Substitutions in a minibinder against a Pseudovibrio DUF2780 domain-containing protein

Target sequence: MHYLIDRLTCKMDISQEQAEAAVGALLSYIAKQLNAAEMQRIFDRFPRAKDLVSQAESHETSGLLGGLASPMSSPEPLLAALSEMTSKGLSIEEIQEVARETVDFARERVGDHSVEELLEKVPGLRQII

Starting binder sequence: HSEEEEEEEEEEERREEAREFAAHHKRMIPEFKRLIKEIDESDLSEETKRKLKNEIRKLIMLARAMVRLANN

The target was a DUF2780 domain-containing protein from Pseudovibrio, and the 72-residue binder met it with two helices. The site centered on the target's helical residues L78, L79 and L82, bordered by polar S83, T86, Q96, R126 and Q127 and by loop residues L64, E76 and G124. All structures and effects on binding were computational predictions, not measurements. Every substitution was in the binder, and each variant was built from the best design so far and compared with it.

The first variant combined A18K and F21Y in helix 1. A18 had grazed target Q127, while F21 had rested against target L78, G124 and Q127. In the prediction, the pair appeared to compromise binding severely, and it was dropped. No reliable pose emerged. A hydroxyl may have been unwelcome at the packed ring, but the lysine could also have been responsible.

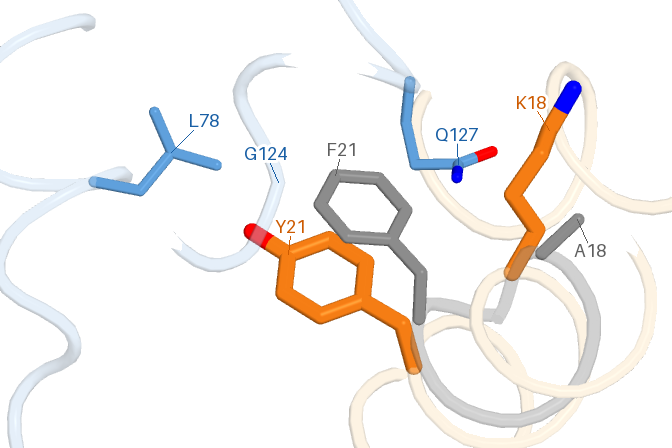
F21Y and A18K laid onto the earlier pose near target L78, G124 and Q127, with old side chains gray, new ones orange and target residues blue. Each close-up shows one of several predicted models, with close polar atoms joined by dashes; the text counts only contacts that most of the models share.

The next variant carried K58G and L59I in helix 2. K58 had hydrogen-bonded to target T86 and the backbone of S83, and L59 had brushed target L65 and L79. Put simply, this binder was predicted to stick far less tightly, and it was discarded. It could not be placed with confidence. Glycine may have both removed the hydrogen bonds and loosened the helix, although its effect was not separated from that of isoleucine.

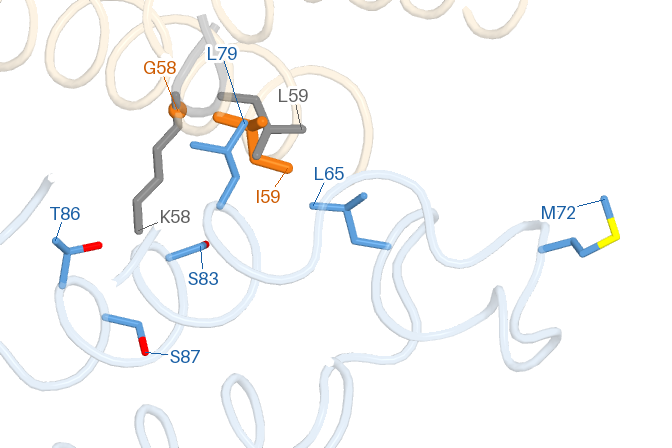
K58G and L59I with target L65, M72, L79, S83, T86 and S87.

M28Q replaced a helix 1 methionine that lay against target E76 and L79. Carrying it, the binder formed a weaker computed interaction, so the starting design was kept. The new pose was uncertain, but a polar amide plausibly suited target L79 less well than methionine had.

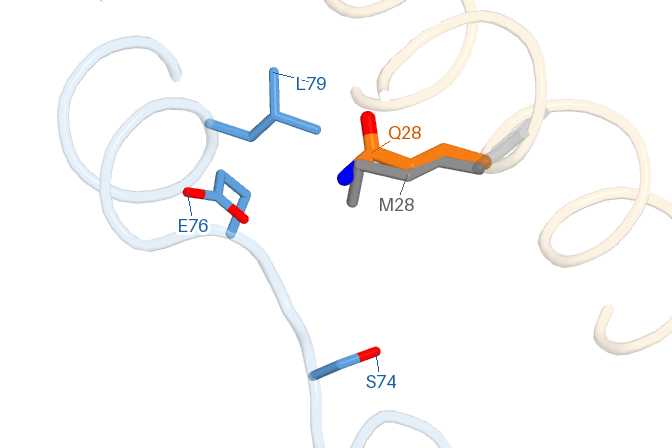
M28Q laid onto the earlier pose near target S74, E76 and L79.

R34A in helix 1 came with A70G in helix 2. R34 had made no lasting contact, and A70 had only skimmed target Q127. According to the structural model, the pair increased binding, and both were carried forward. Neither new residue touched the target steadily, so the contacts did not explain the gain.

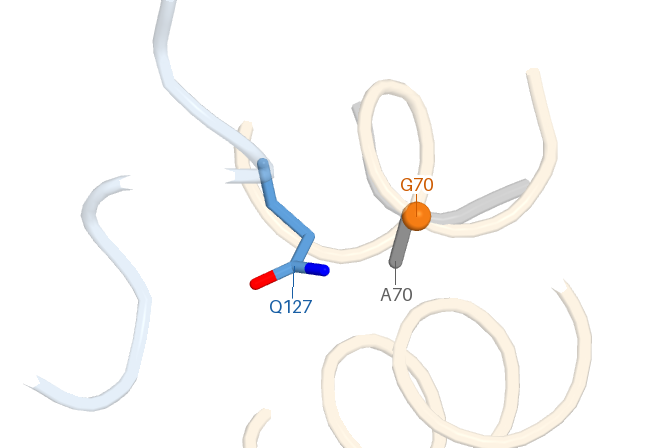
A70G with target Q127.

F21Y was then paired with L35A, also in helix 1. F21 had contacted target L78, G124 and Q127, and L35 had leaned on target M72. With these in place, the binder was predicted to fall far short of the best design so far, and neither was kept. No dependable pose resulted. Two poor variants now shared Y21, which cast suspicion on its hydroxyl, though shortening L35 could also have cost packing.

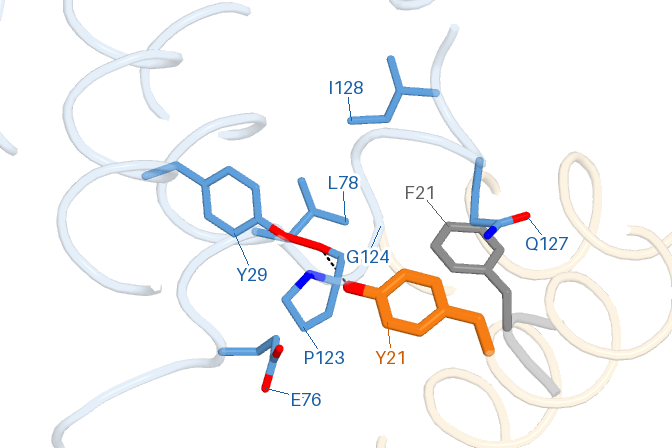
F21Y with target Y29, E76, L78, P123, G124, Q127 and I128.

H25N changed a helix 1 histidine that sat against target L79. For predicted binding, it was strongly detrimental, and histidine stayed. The model found no convincing placement. Since this substitution stood alone, it suggested that the ring covered the target's leucine in a way that a smaller amide could not.

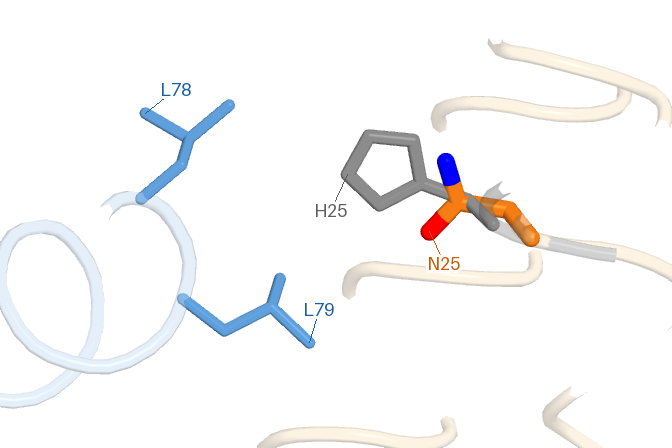
H25N laid onto the earlier pose near target L78 and L79.

R14I and L69E altered both helices. R14 had formed a salt bridge with target E116 while lying against the like-charged target R126, and L69 had touched target Q96. By computation, the pair appeared to impair binding greatly and was rejected. The pose was unresolved. A charge at position 69 may have been costly to bury, or isoleucine may have offered nothing to replace the salt bridge.

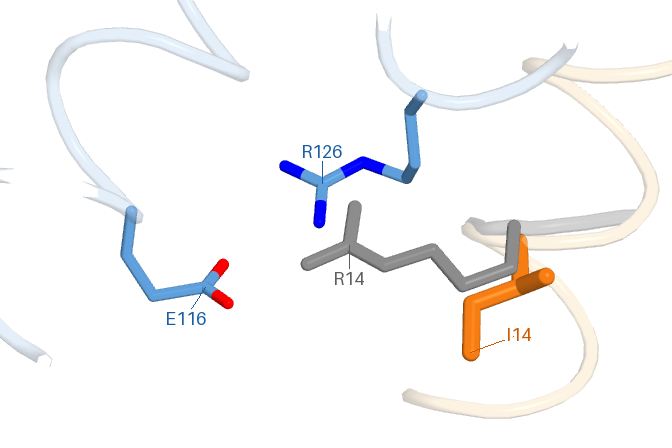
R14I laid onto the earlier pose near target E116 and R126.

R14Y replaced the same arginine beside target E116 and R126, while L52A shortened a helix 2 residue that grazed target L65. In short, the binder was expected to stick more tightly, and it became the best design so far. Y14 lay against target R126, and A52 against target L64. Binder E17, L59 and L69 gained contacts with target Q127, L65 and I128, respectively, while binder E55 lost target L64. Tyrosine perhaps relieved charge repulsion while preserving packing, although the credit belonged to the pair.

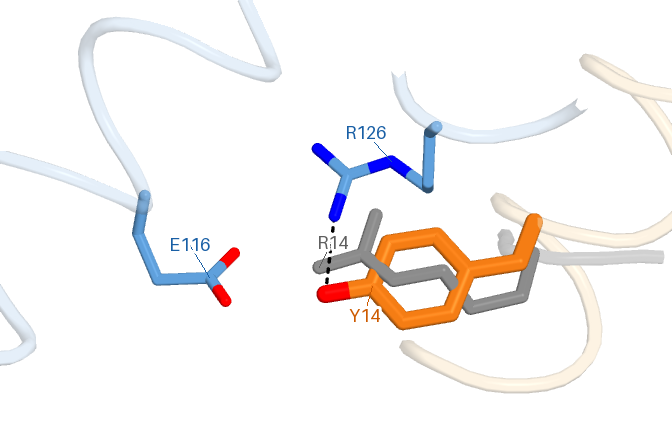
R14Y with target E116 and R126.

M28Q returned alongside L69I. M28 had touched target E76 and L79, and L69 target Q96 and I128. Carrying both, the binder formed a stronger modelled interaction than the best design so far and replaced it. Q28 only brushed the methionine's partners, and I69 met target Q96 and Q127. Binder A65 and M66 gained target I92 and I128, respectively, while binder L59 lost target L65. Because M28Q alone had fared worse in an earlier background, closer packing around I69 was a likely, though unproven, cause.

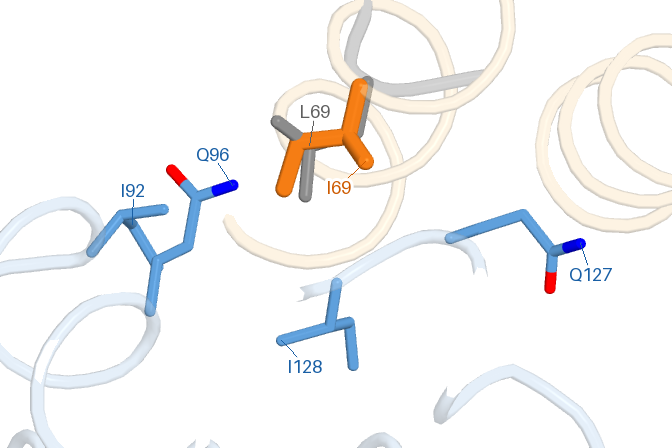
L69I with target I92, Q96, Q127 and I128.

L35R and I69F followed. L35 had lightly touched target A69, and binder I69 had rested on target Q96 and Q127. According to the model, the pair left binding about the same, and it was not adopted. R35 hydrogen-bonded to the backbone of target L68 and touched P71, while F69 reached target I92, Q96 and I128. Further packing appeared elsewhere, but binder K58 lost its hydrogen bonds, so gains and losses may have cancelled.

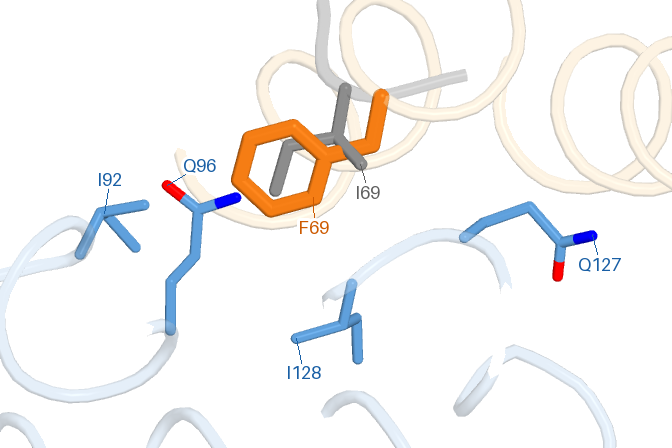
I69F with target I92, Q96, Q127 and I128.

Another variant joined F32L in helix 1 with I69K. F32 had covered target L79, and I69 had contacted target Q96 and Q127. With these in place, the binder was predicted to underperform the best design so far by a wide margin, and it was set aside. K69 hydrogen-bonded to target Q96, but L32 had no steady partner, and binder A65 and M66 lost target I92 and I128. New polar contacts apparently could not repay the lost nonpolar packing.

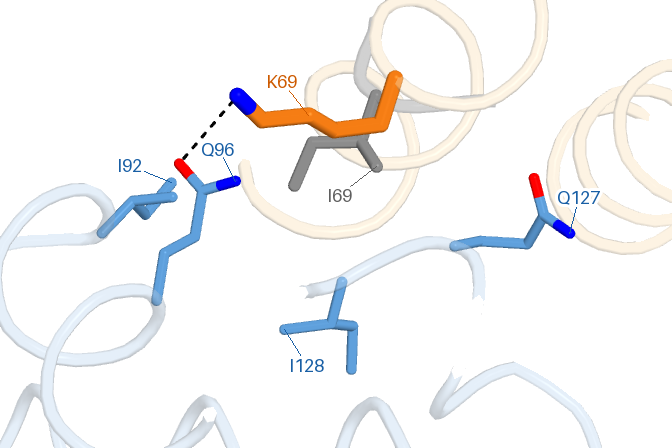
I69K with target I92, Q96, Q127 and I128.

A18Y came with K58S. A18 had skimmed target Q127, and K58 had hydrogen-bonded to target S83 and T86. For computed binding, the pair was detrimental, and it was not retained. Y18 bonded to the backbone of target R126 and lay against Q127, whereas S58 made no lasting contact. Serine was probably too short to reach the lysine's partners.

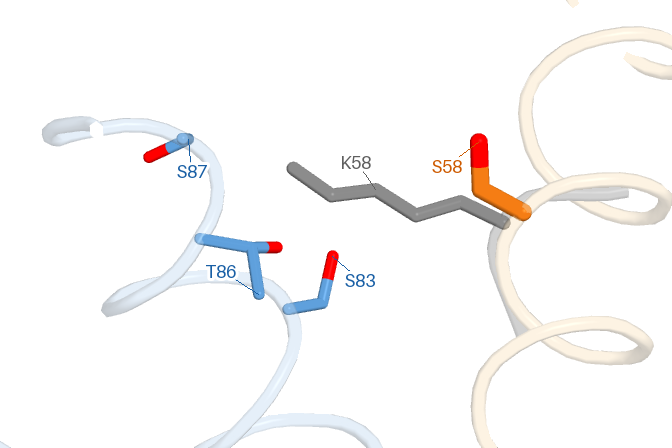
K58S with target S83, T86 and S87.

Q28L replaced the glutamine that only grazed target E76 and L79. In the prediction, it appeared to boost binding, and it was carried forward. L28 settled against target E76. Both methionine and leucine had now beaten glutamine in single substitutions, suggesting that this position preferred a nonpolar side chain, which could lie along the carbon atoms of the target's glutamate.

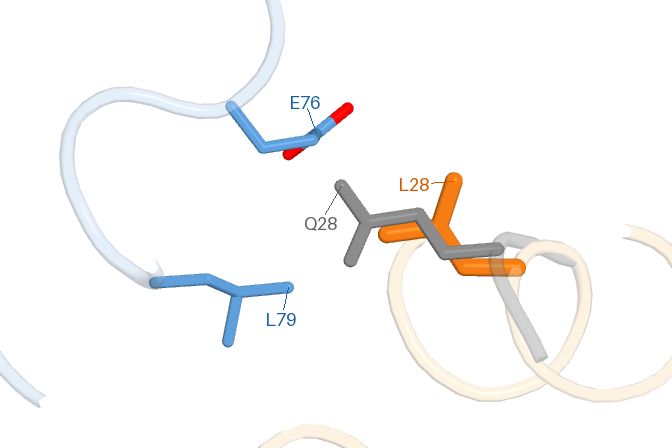
Q28L with target E76 and L79.

A63M enlarged a helix 2 alanine that lightly touched target L79. Put simply, the binder was predicted to hold far less tightly, and alanine was kept. No trustworthy pose was obtained. There may have been too little room for methionine so near the center of the site.

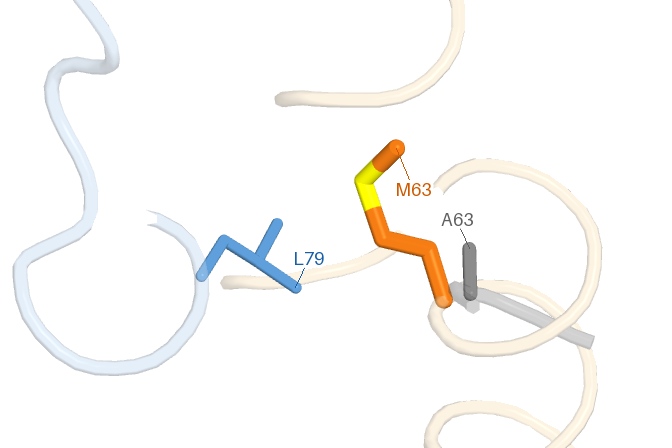
A63M with target L79.

E55F replaced a helix 2 glutamate that, in this design, again lay against target L64. Carrying it, the binder formed a much weaker computed interaction and was discarded. Phenylalanine might have seemed a natural partner for leucine, but with no reliable pose, contacts could not explain the loss.

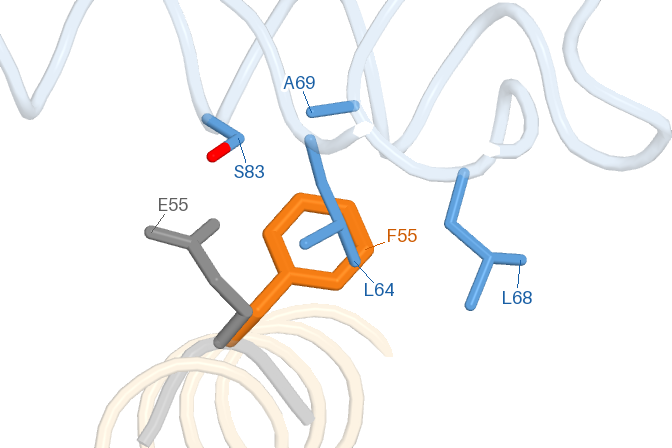
E55F laid onto the earlier pose near target L64, L68, A69 and S83.

A63L put a branched side chain in place of the alanine that brushed target L79. According to the structural model, it sharply decreased binding, and it was dropped. The binder's placement was again uncertain. Similar results for leucine and methionine supported the inference that position 63 had little space.

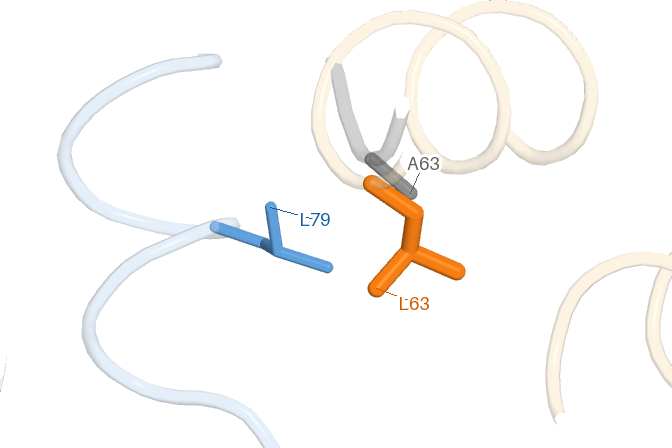
A63L laid onto the earlier pose near target L79.

F32L was next combined with I69V. F32 had rested on target L79, and I69 on target Q96 and Q127. With both in place, the modelled binder appeared to underperform the best design so far, which was kept. L32 and binder L35 now touched target M72, while V69 retained only target Q127. Reduced coverage of either target L79 or Q96 could have accounted for the decline.

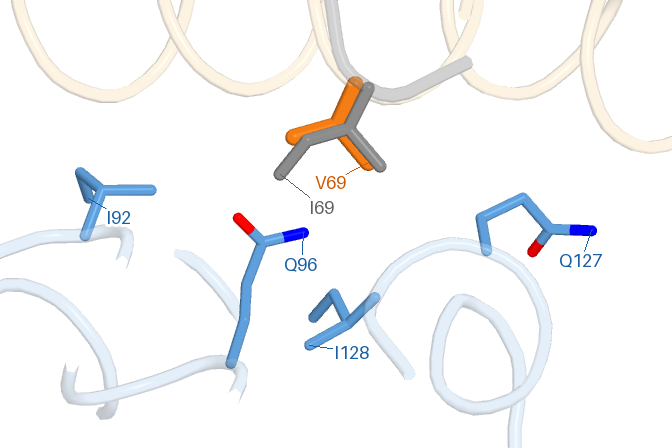
I69V with target I92, Q96, Q127 and I128.

I69T changed only the isoleucine lying against target Q96 and Q127. For predicted binding, it was detrimental, and isoleucine stayed. T69 merely skimmed target Q96, Q127 and I128, and binder M66 lost target I128. Threonine branches like isoleucine but was probably too small and polar to fill the same space.

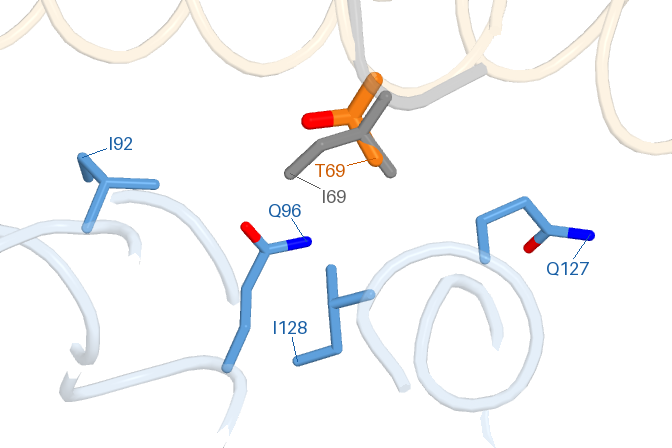
I69T with target I92, Q96, Q127 and I128.

The best design overall was the one produced by Q28L. It differed from the start by R14Y, M28L, R34A, L52A, L69I and A70G, and it was predicted to bind far better, with a confidently modelled interface.

Final binder sequence: HSEEEEEEEEEEEYREEAREFAAHHKRLIPEFKALIKEIDESDLSEETKRKAKNEIRKLIMLARAMVRIGNN

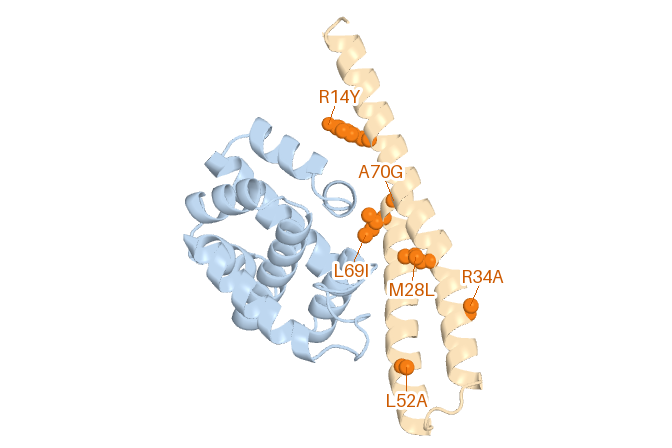
The final complex, with the target pale blue, the binder pale orange and side chains that differ from the start as orange spheres.

The predictions favored a binder that covered target L78, L79 and L82 with rings at F21, H25 and F32 and nonpolar side chains at L59, L62 and M66. Of these positions, only 25 was tested alone. Leucine suited position 28, and isoleucine suited position 69, with binder A65 and M66 meeting target I92 and I128 nearby. Around this core, the favored design placed uncharged Y14 and acidic E17 against target R126, and offered hydrogen bonds from H24 to target E76 and from the long K58 to target S83 and T86.

The predictions disfavored bulk at binder position 63, asparagine at 25, glutamine at 28, phenylalanine at 55 and threonine at 69. Paired substitutions argued less firmly against tyrosine at 21, leucine at 32, a short side chain at 58, and valine or a charge at 69. New hydrogen bonds brought no predicted gain in variants that gave up established contacts.